# Designing a minibinder against MsrA

The target is bacterial peptide methionine sulfoxide reductase, MsrA.

Target sequence: MKKILLTLILTFTLFGDSKPMQENNTKKAYFAGGCFWGVEYHFEKLPGVIEANSGYMGGNTPNPTYQTISTGTTGHVEAVEVIYNPKKISFEELAKLFFEIHDPTQANGQGPDIGSQYLSYIFYNNENEKNISQNLIDILESKNYKVATKLSPITTFYIAEEYHQNYYKVKRQKPYCHVYKKRF

Starting binder sequence: QEEHLTPSEREFRRRRRAQRRRVNPEEVEALMAQLLEAARNGSMSPHQLMHMMEMILAAMELLQQ

Backbone model:
């Protein structure tokens, strides 16, 4: 009994601490562009993306839920955490796709989804990501897009409820408003 | 099945997905109560009500797994 328990603890520790893929080969990017089901759909199928998680971020309340953010009073937006291999796809490529899968000029929401929880954001982890994002915004504005997307420093990302994750893939459906449009 | 992932990337994703919080019946009840209140007081559009119904159905499917 004691030997079996100790073996299970050591085995769990060894497997749980083996992270060559996490530390060396992955980065995370954070985008908000309306209903996270549609944003997640485009990123989760993209070569170089390992996972896309739907969640909440950017607001002032702890432990947000779909119910609480739906009030429009928490400051949280629906956002997607994109876990990617930087050897296969760059932050700039992800940010370009982000701007091409939603309307970055809509300031009150996204398509039929109106409310502060549907606002357009890029949450940057560092100055390089901020500069890339700003440059892409400048390019779009030179093309007469009035960009409403805001750039914010990273804040706590709260993963959303399980029933939101991979929604369109699980349902074998397509997004109602996140239609690709070439903008660059 | 993800054709573009290496075996180590699939394992990484599997481990992260295993850490997801499971939906529970009380959450589904809260969503249903929210839907009914919003329908009663007119605080949600037909589009919002339909979106919420879809979400409740997805949550119920997970409870049955």
């Amino acid at each position: 009994m004691k030997k079996i328990l100790l073996t299970l603890i050591l085995t769990f520790t060894l497997f749980g601490d083996s992270k060559p893929m996490q530390e060396n080969n992955t980065k995370k990017a954070y985008f908000a562009g309306g209903c996270f089901w549609g944003v997640e759909y485009h990123f989760e199928k993209l070569p170089g993306v390992i996972e896309a998680n739907s969640g909440y971020m950017g607001g002032n309340t702890p432990n947000p839920t779909y119910q609480t953010i739906s009030t429009g009073t928490t400051g949280h937006v629906e956002a997607v955490e994109v876990i990617y291999n930087p050897k296969k796809i760059s932050f700039e490529e992800l940010a370009k796709l982000f701007f091409e899968i939603h309307d970055p000029t809509q300031a009150n929401g996204q398509g039929p989804d109106i409310g502060s929880q549907y606002l357009s954001y890029i949450f940057y982890n560092n100055e390089n990501e901020k500069n890339i994002s700003q440059n892409l915004i400048d390019i779009l504005e030179s093309k007469n897009y009035k960009v409403a997307t805001k750039l914010s420093p990273i804040t706590t990302f709260y993963i959303a409820e399980e029933y939101h994750q991979n929604y369109y893939k699980v349902k074998r459906q397509k997004p109602y408003c996140h239609v690709y449009k070439k903008r660059f | 099945q993800e054709e573009h992932l290496t075996p180590s990337e699939r394992e990484f994703r599997r481990r992260r997905r295993a850490q997801r919080r499971r939906v529970n019946p009380e959450e589904v009840e809260a969503l249903m109560a929210q839907l009914l209140e919003a329908a009663r007081n007119g605080s949600m559009s037909p589009h919002q009500l339909m979106h919420m119904m879809e979400m409740i159905l997805a949550a119920m499917e997970l409870l049955q797994q």

All structures and outcomes here are computed predictions, and none has been tested by experiment.

## R13Y and L62E

Binder R13, in helix 1, rests against target I50 and E51, close to the like charge of target K169. Binder L62, in helix 3, packs against target E162 and Y163. With both swaps, the candidate comes out far behind the starting design, our baseline, in the prediction.

Y13 keeps the packing, but E62 gives up the leucine's contacts and puts a negative charge beside target E162. Repulsion there is a plausible cause, although the two swaps cannot be separated.

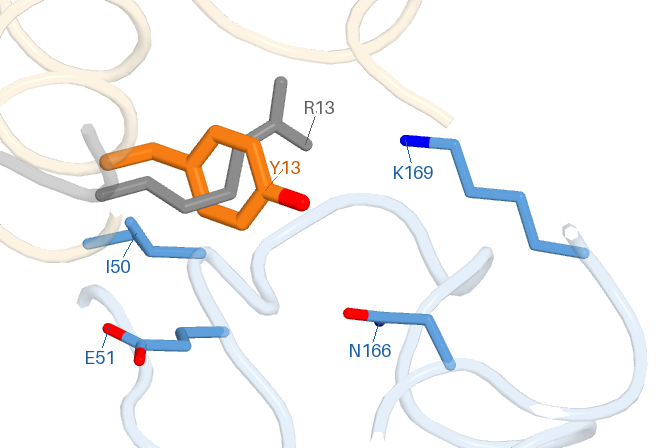
R13Y near target I50, E51, N166 and K169, with the old side chain gray, the new one orange and target residues blue, as in all the close-ups. Only one of the repeated predictions is pictured each time, with dashes for its possible hydrogen bonds; the text counts only contacts that most of the models share.

## L5I and Q48N

Binder L5, in the opening loop, only grazes target V49 and I50, while binder Q48 in helix 3 has no stable partner. Predicted affinity decreases.

I5 grazes the same residues, and N48 just reaches target D113. Elsewhere, binder F12 loses its packing against target I83, but the slight changes at the swapped positions do not explain the decline.

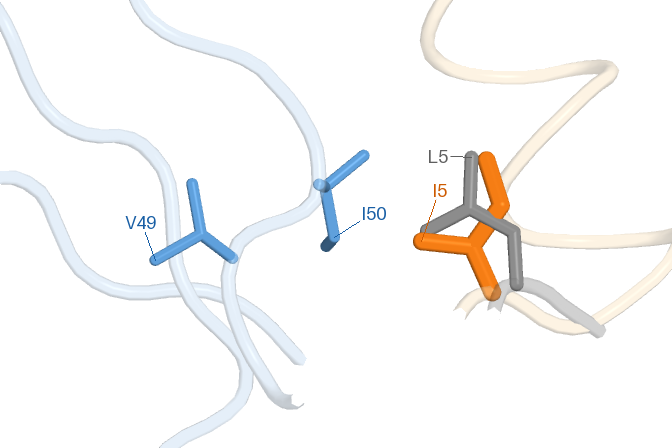
L5I beside target V49 and I50.

## R20Y and E54Q

Binder R20, in the loop after helix 1, forms a salt bridge with target E51, packs against Q165 and hydrogen-bonds to N166. Binder E54, in helix 3, brushes target W37 and Y167. The candidate finishes about level in the prediction, so the baseline stays.

Y20 trades the salt bridge for a hydrogen bond to target N53 and packing against I159, E162 and Q165. Q54 settles against target W37. Both swaps could be neutral, or one could offset the other.

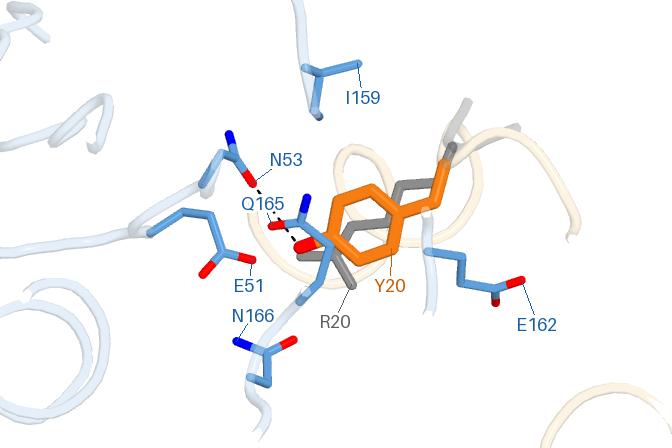
R20Y among target E51, N53, I159, E162, Q165 and N166.

## E9Y

Binder E9, in helix 1, packs against target M21 and I50, hydrogen-bonds to N85 and forms a salt bridge with K88. The swap to tyrosine is predicted to be severely damaging.

The candidate has no reliable bound arrangement, so its contacts cannot be read. A bulky, neutral ring cannot replace a carboxylate opposite a lysine, which suggests that the glutamate helps anchor this helix.

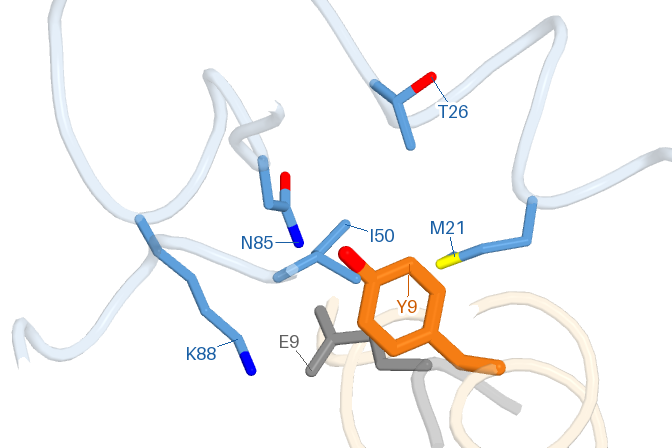
E9Y, with the variant laid onto the earlier design's pose, near target M21, T26, I50, N85 and K88.

## R17H

Binder R17, in helix 1, makes a salt bridge with target E51. With histidine here, the candidate comes out behind in the prediction.

H17 hardly reaches target E51 and N166. Binder R20 also loses its bridge to that glutamate, while binder R16 gains one. Histidine is shorter than arginine and mostly uncharged, so it probably cannot sustain the original charge network.

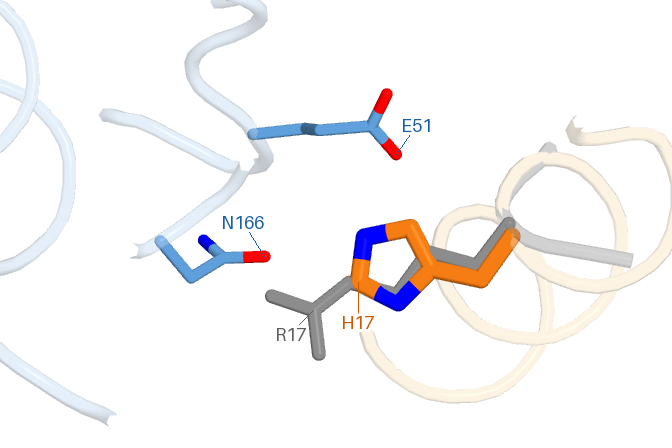
R17H near target E51 and N166.

## Q1N and E54Q

Binder Q1, at the start of the chain, makes only glancing contact with target K169, as binder E54 does with target W37 and Y167. Together these swaps are predicted to be advantageous, and the candidate becomes the baseline.

N1 lightly touches target E44 and K45, while Q54 packs against target W37. A neutral amide may sit more comfortably against an indole ring than a carboxylate does. Neither swap is tested alone, however, so the credit belongs to the pair.

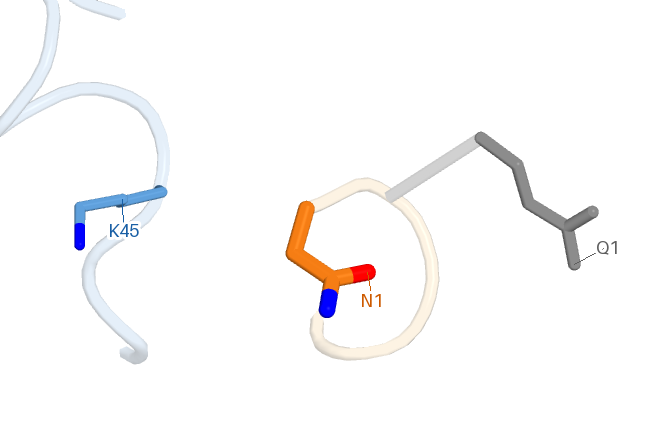
Q1N near target K45, with the old binder laid onto the new pose.

## L5F and A30L

Binder L5 skims target V49 and I50, and binder A30 in helix 2 makes no lasting contact. Predicted affinity decreases sharply when both are enlarged.

F5 packs against target I50, while L30 still finds no partner. Binder H4 loses its packing on target P47, and binder R13 rearranges around target I50 and E51. The ring may disturb its neighbours, though an effect of A30L on the binder's fold is also possible.

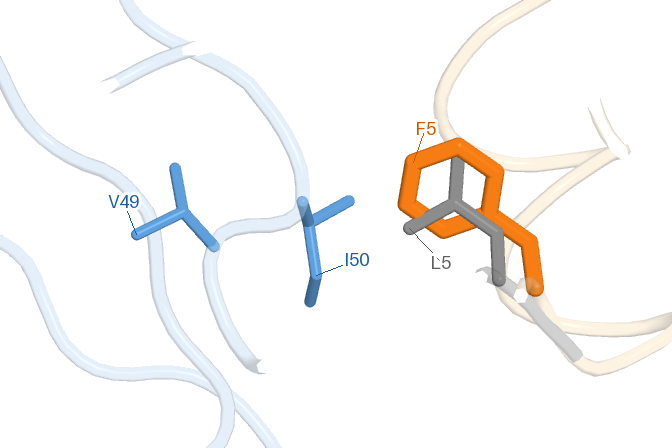
L5F beside target V49 and I50.

## E9L and Q34N

In this baseline, binder E9 touches target I50 and keeps its polar links to N85 and K88. Binder Q34, in helix 2, lies against target Q67. The candidate falls far behind in the prediction.

No dependable pose emerges. Leucine, like tyrosine, cannot pair with target K88, which fits an anchoring role for the glutamate. Shortening residue 34 may also contribute.

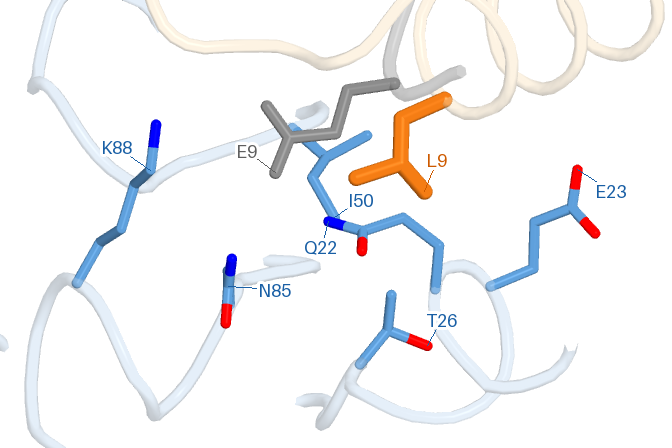
E9L near target Q22, E23, T26, I50, N85 and K88.

## Q54L

Binder Q54 packs against target W37. Replacing it with leucine is predicted to be damaging.

L54 packs against the same tryptophan, and binder H51 gains contact with target C35, so the contacts offer no clear explanation. One possibility is that this position suits a side chain that is polar but uncharged. An aromatic neighbour does not automatically call for a hydrophobic residue.

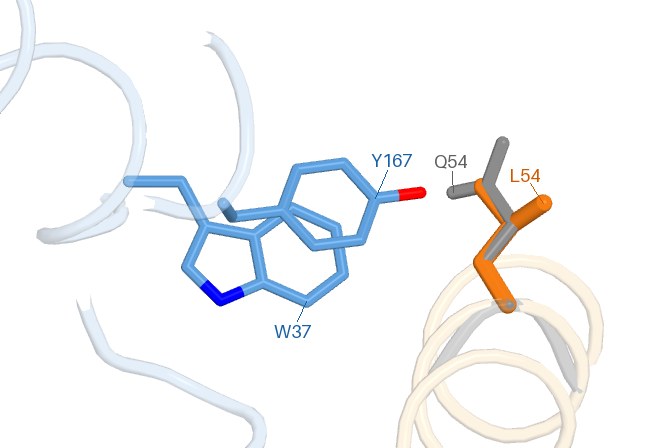
Q54L near target W37 and Y167.

## L31F and Q54D

Binder L31, in helix 2, rests on target Y163, and binder Q54 rests on target W37. The two swaps bring a large decrease in predicted affinity.

F31 touches both Q67 and Y163 of the target. D54 leaves target W37 to pack against and hydrogen-bond with Y167. Further away, binder R17 loses its bridge to target E51, and binder F12 leaves target I83. The larger ring or the short, charged aspartate may shift how the whole binder sits.

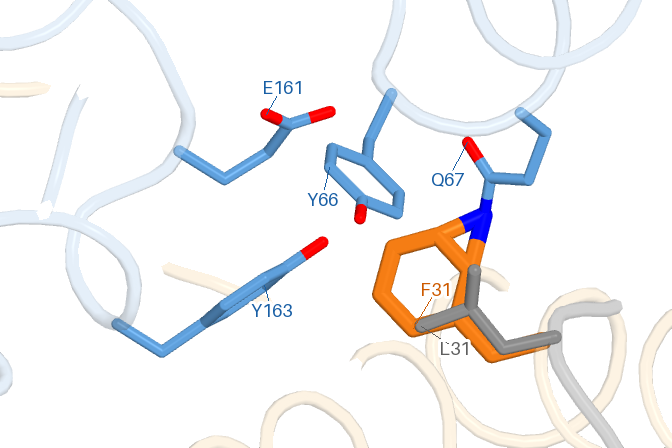
L31F among target Y66, Q67, E161 and Y163.

## L5E and L31N

Both binder leucines become polar: L5, which has faint contact with target V49 and I50, and L31, which packs on target Y163. The combination is predicted to be highly damaging.

The binder cannot be placed on the target with confidence. A charge beside nonpolar residues and a small amide in place of leucine against a ring could each be costly, and either might also unsettle the binder's fold.

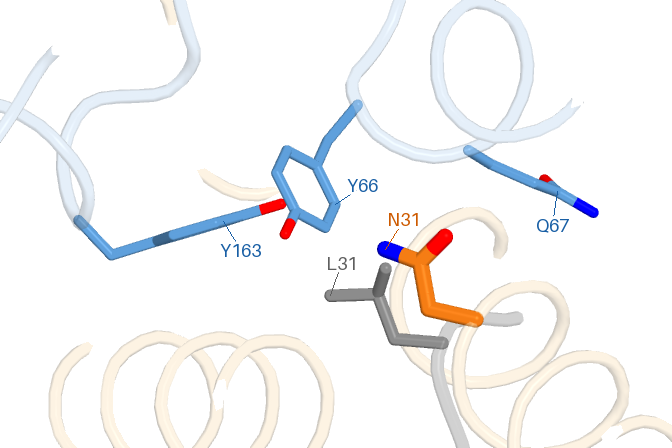
L31N near target Y66, Q67 and Y163.

## R20Y

Here R20Y is made alone, on the baseline carrying N1 and Q54. The binder's arginine bridges to target E51 and contacts Q165 and N166. Predicted affinity decreases.

Y20 again hydrogen-bonds to target N53 and packs against I159, E162 and Q165. Binder E9 loses its hydrogen bond to target N85, and the backbone of binder V23 loses one to target E162. In this setting, the ring's new contacts apparently do not repay the polar links lost.

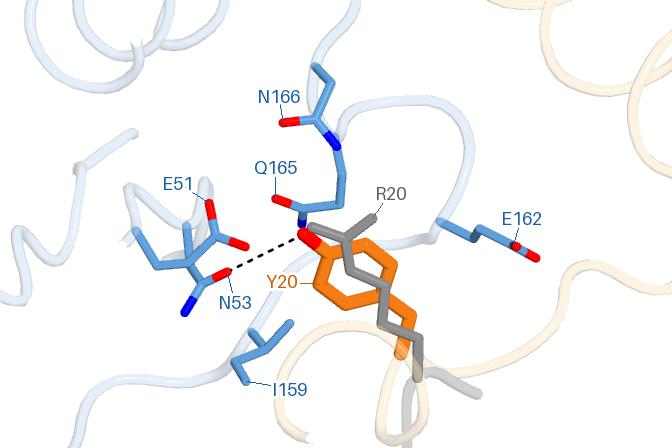
R20Y with target E51, N53, I159, E162, Q165 and N166.

## M55A

Binder M55, in helix 3, reaches into an aromatic cluster formed by target W37, Y66, Y163 and H164. Cut back to alanine, it gives a candidate that comes out ahead in the prediction and becomes the baseline.

A55 touches only target Y66 and Y163, and binder H51 leaves target W37. Meanwhile, binder L31 gains packing on target Q67, binder Q34 hydrogen-bonds to that residue's backbone, and binder R20 packs on target E162. Methionine may have crowded the site, with the small, helix-friendly alanine letting its neighbours settle closer.

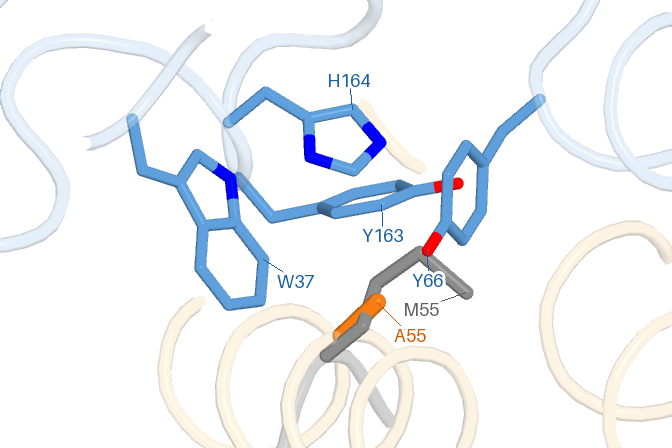
M55A among target W37, Y66, Y163 and H164.

## L62I

Binder L62 lies against target E162 and Y163 near the end of helix 3. Isoleucine is predicted to be tolerated, with no real gain, and the baseline keeps leucine.

I62 preserves both contacts. Nonpolar bulk seems to matter more here than where the side chain branches.

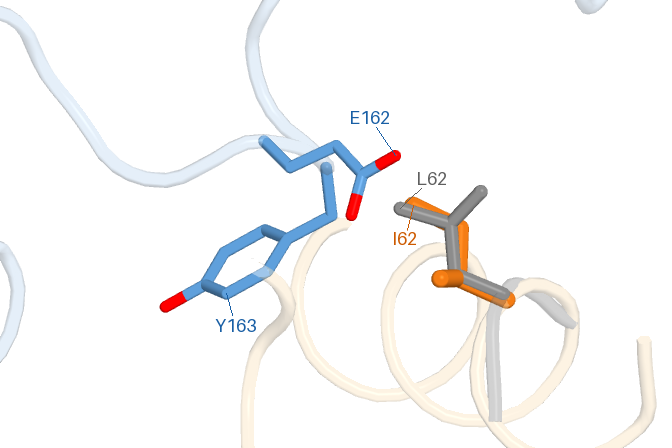
L62I against target E162 and Y163.

## R20Y with A55 in place

Binder R20 now packs on target E162 as well as contacting E51, Q165 and N166. Swapping it for tyrosine leaves predicted affinity essentially unchanged, and the arginine stays.

Y20 makes its familiar contacts with target N53, I159, E162 and Q165. This time binder E9 does not lose its hydrogen bond to target N85, which may help explain the milder result. The cost of a swap can depend on the rest of the binder.

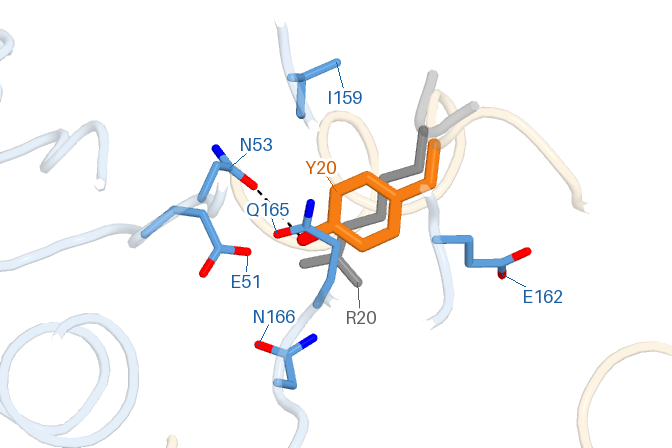
R20Y in the A55 binder, near target E51, N53, I159, E162, Q165 and N166.

## L5F and V23L

Binder L5 has only marginal contact with target V49 and I50. Binder V23, in the loop before helix 2, packs on target Y163. The prediction puts this candidate far behind the baseline.

F5 packs on target I50, and L23 adds target E161 to its contacts, but binder R17 loses its bridge to target E51 and binder H51 its packing on target D113. Both candidates carrying L5F fare badly, which casts suspicion on the ring without isolating it.

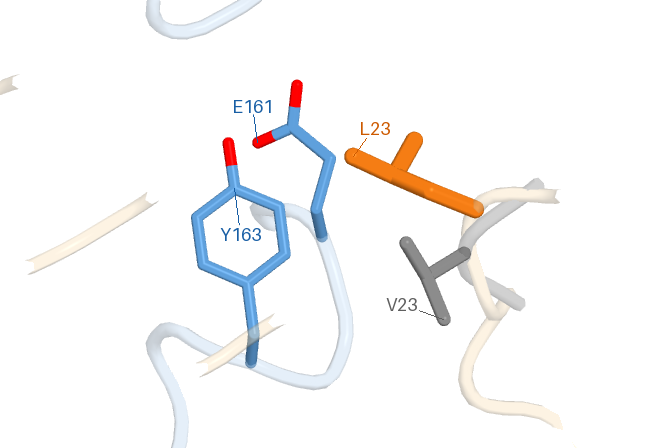
V23L beside target E161 and Y163.

## E9Y and R20H

Binder E9 contacts target M21, I50, N85 and K88, while binder R20 contacts target E51, E162, Q165 and N166. Changing both causes a steep drop in predicted affinity.

The binder shifts position. Y9 only brushes target I83, H20 has no stable partner, and binder H4 and F12 lose contacts too. E9Y was very costly by itself and could account for the drop, so the effect of R20H remains unclear.

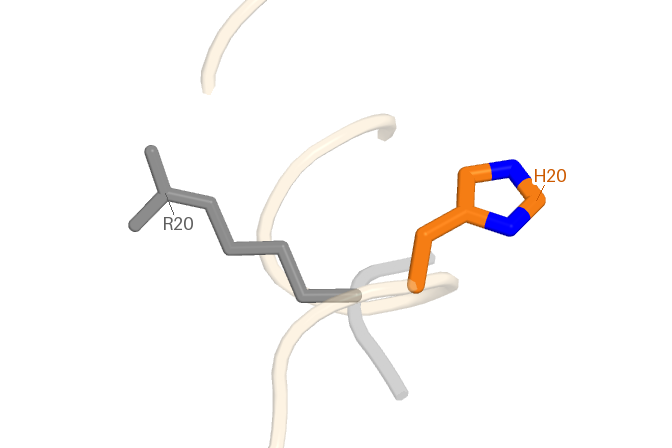
R20H, with the old binder laid onto the new pose and no target residue close enough to draw.

## The resulting design

The best design carries Q1N, E54Q and M55A. It comes out far ahead of the starting binder in the prediction, with a confidently modelled interface.

Final binder sequence: NEEHLTPSEREFRRRRRAQRRRVNPEEVEALMAQLLEAARNGSMSPHQLMHMMQAILAAMELLQQ

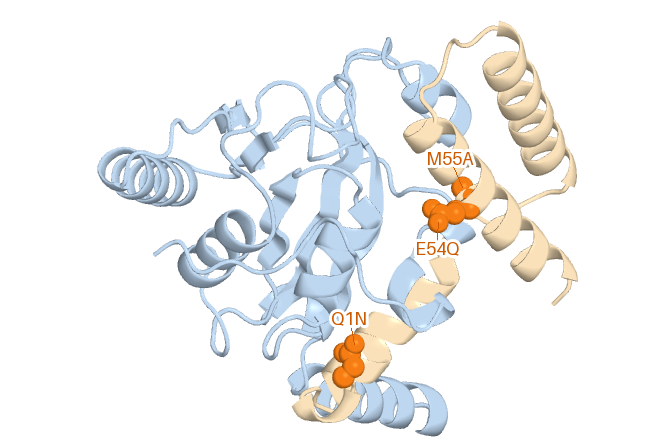
The final complex, with the target pale blue, the binder pale orange and the side chains that differ from the start as orange spheres.

## What the predictions favor against MsrA

Along binder helix 1, the predictions favor matched charges: glutamate at 9 facing target N85 and K88, and arginine at 17 facing target E51. Binder F12 and R13 supply packing around target I50. Arginine at binder position 20 also pairs with target E51, and tyrosine there is at best an even trade.

At the target's aromatic patch, fit appears to count for more than size. The predictions favor alanine at binder 55 against target Y66 and Y163, and glutamine at binder 54 against target W37. Medium-sized nonpolar residues line target Y163: valine at binder 23, leucine at 31, and leucine or isoleucine at 62.

The clearest things to avoid in the binder are losing the carboxylate at 9, histidine at 17 and leucine at 54. Evidence from paired swaps also argues, less firmly, against replacing L5 or L31 and against acidic residues at 54 or 62. Extra bulk often adds contacts on this surface without increasing predicted affinity.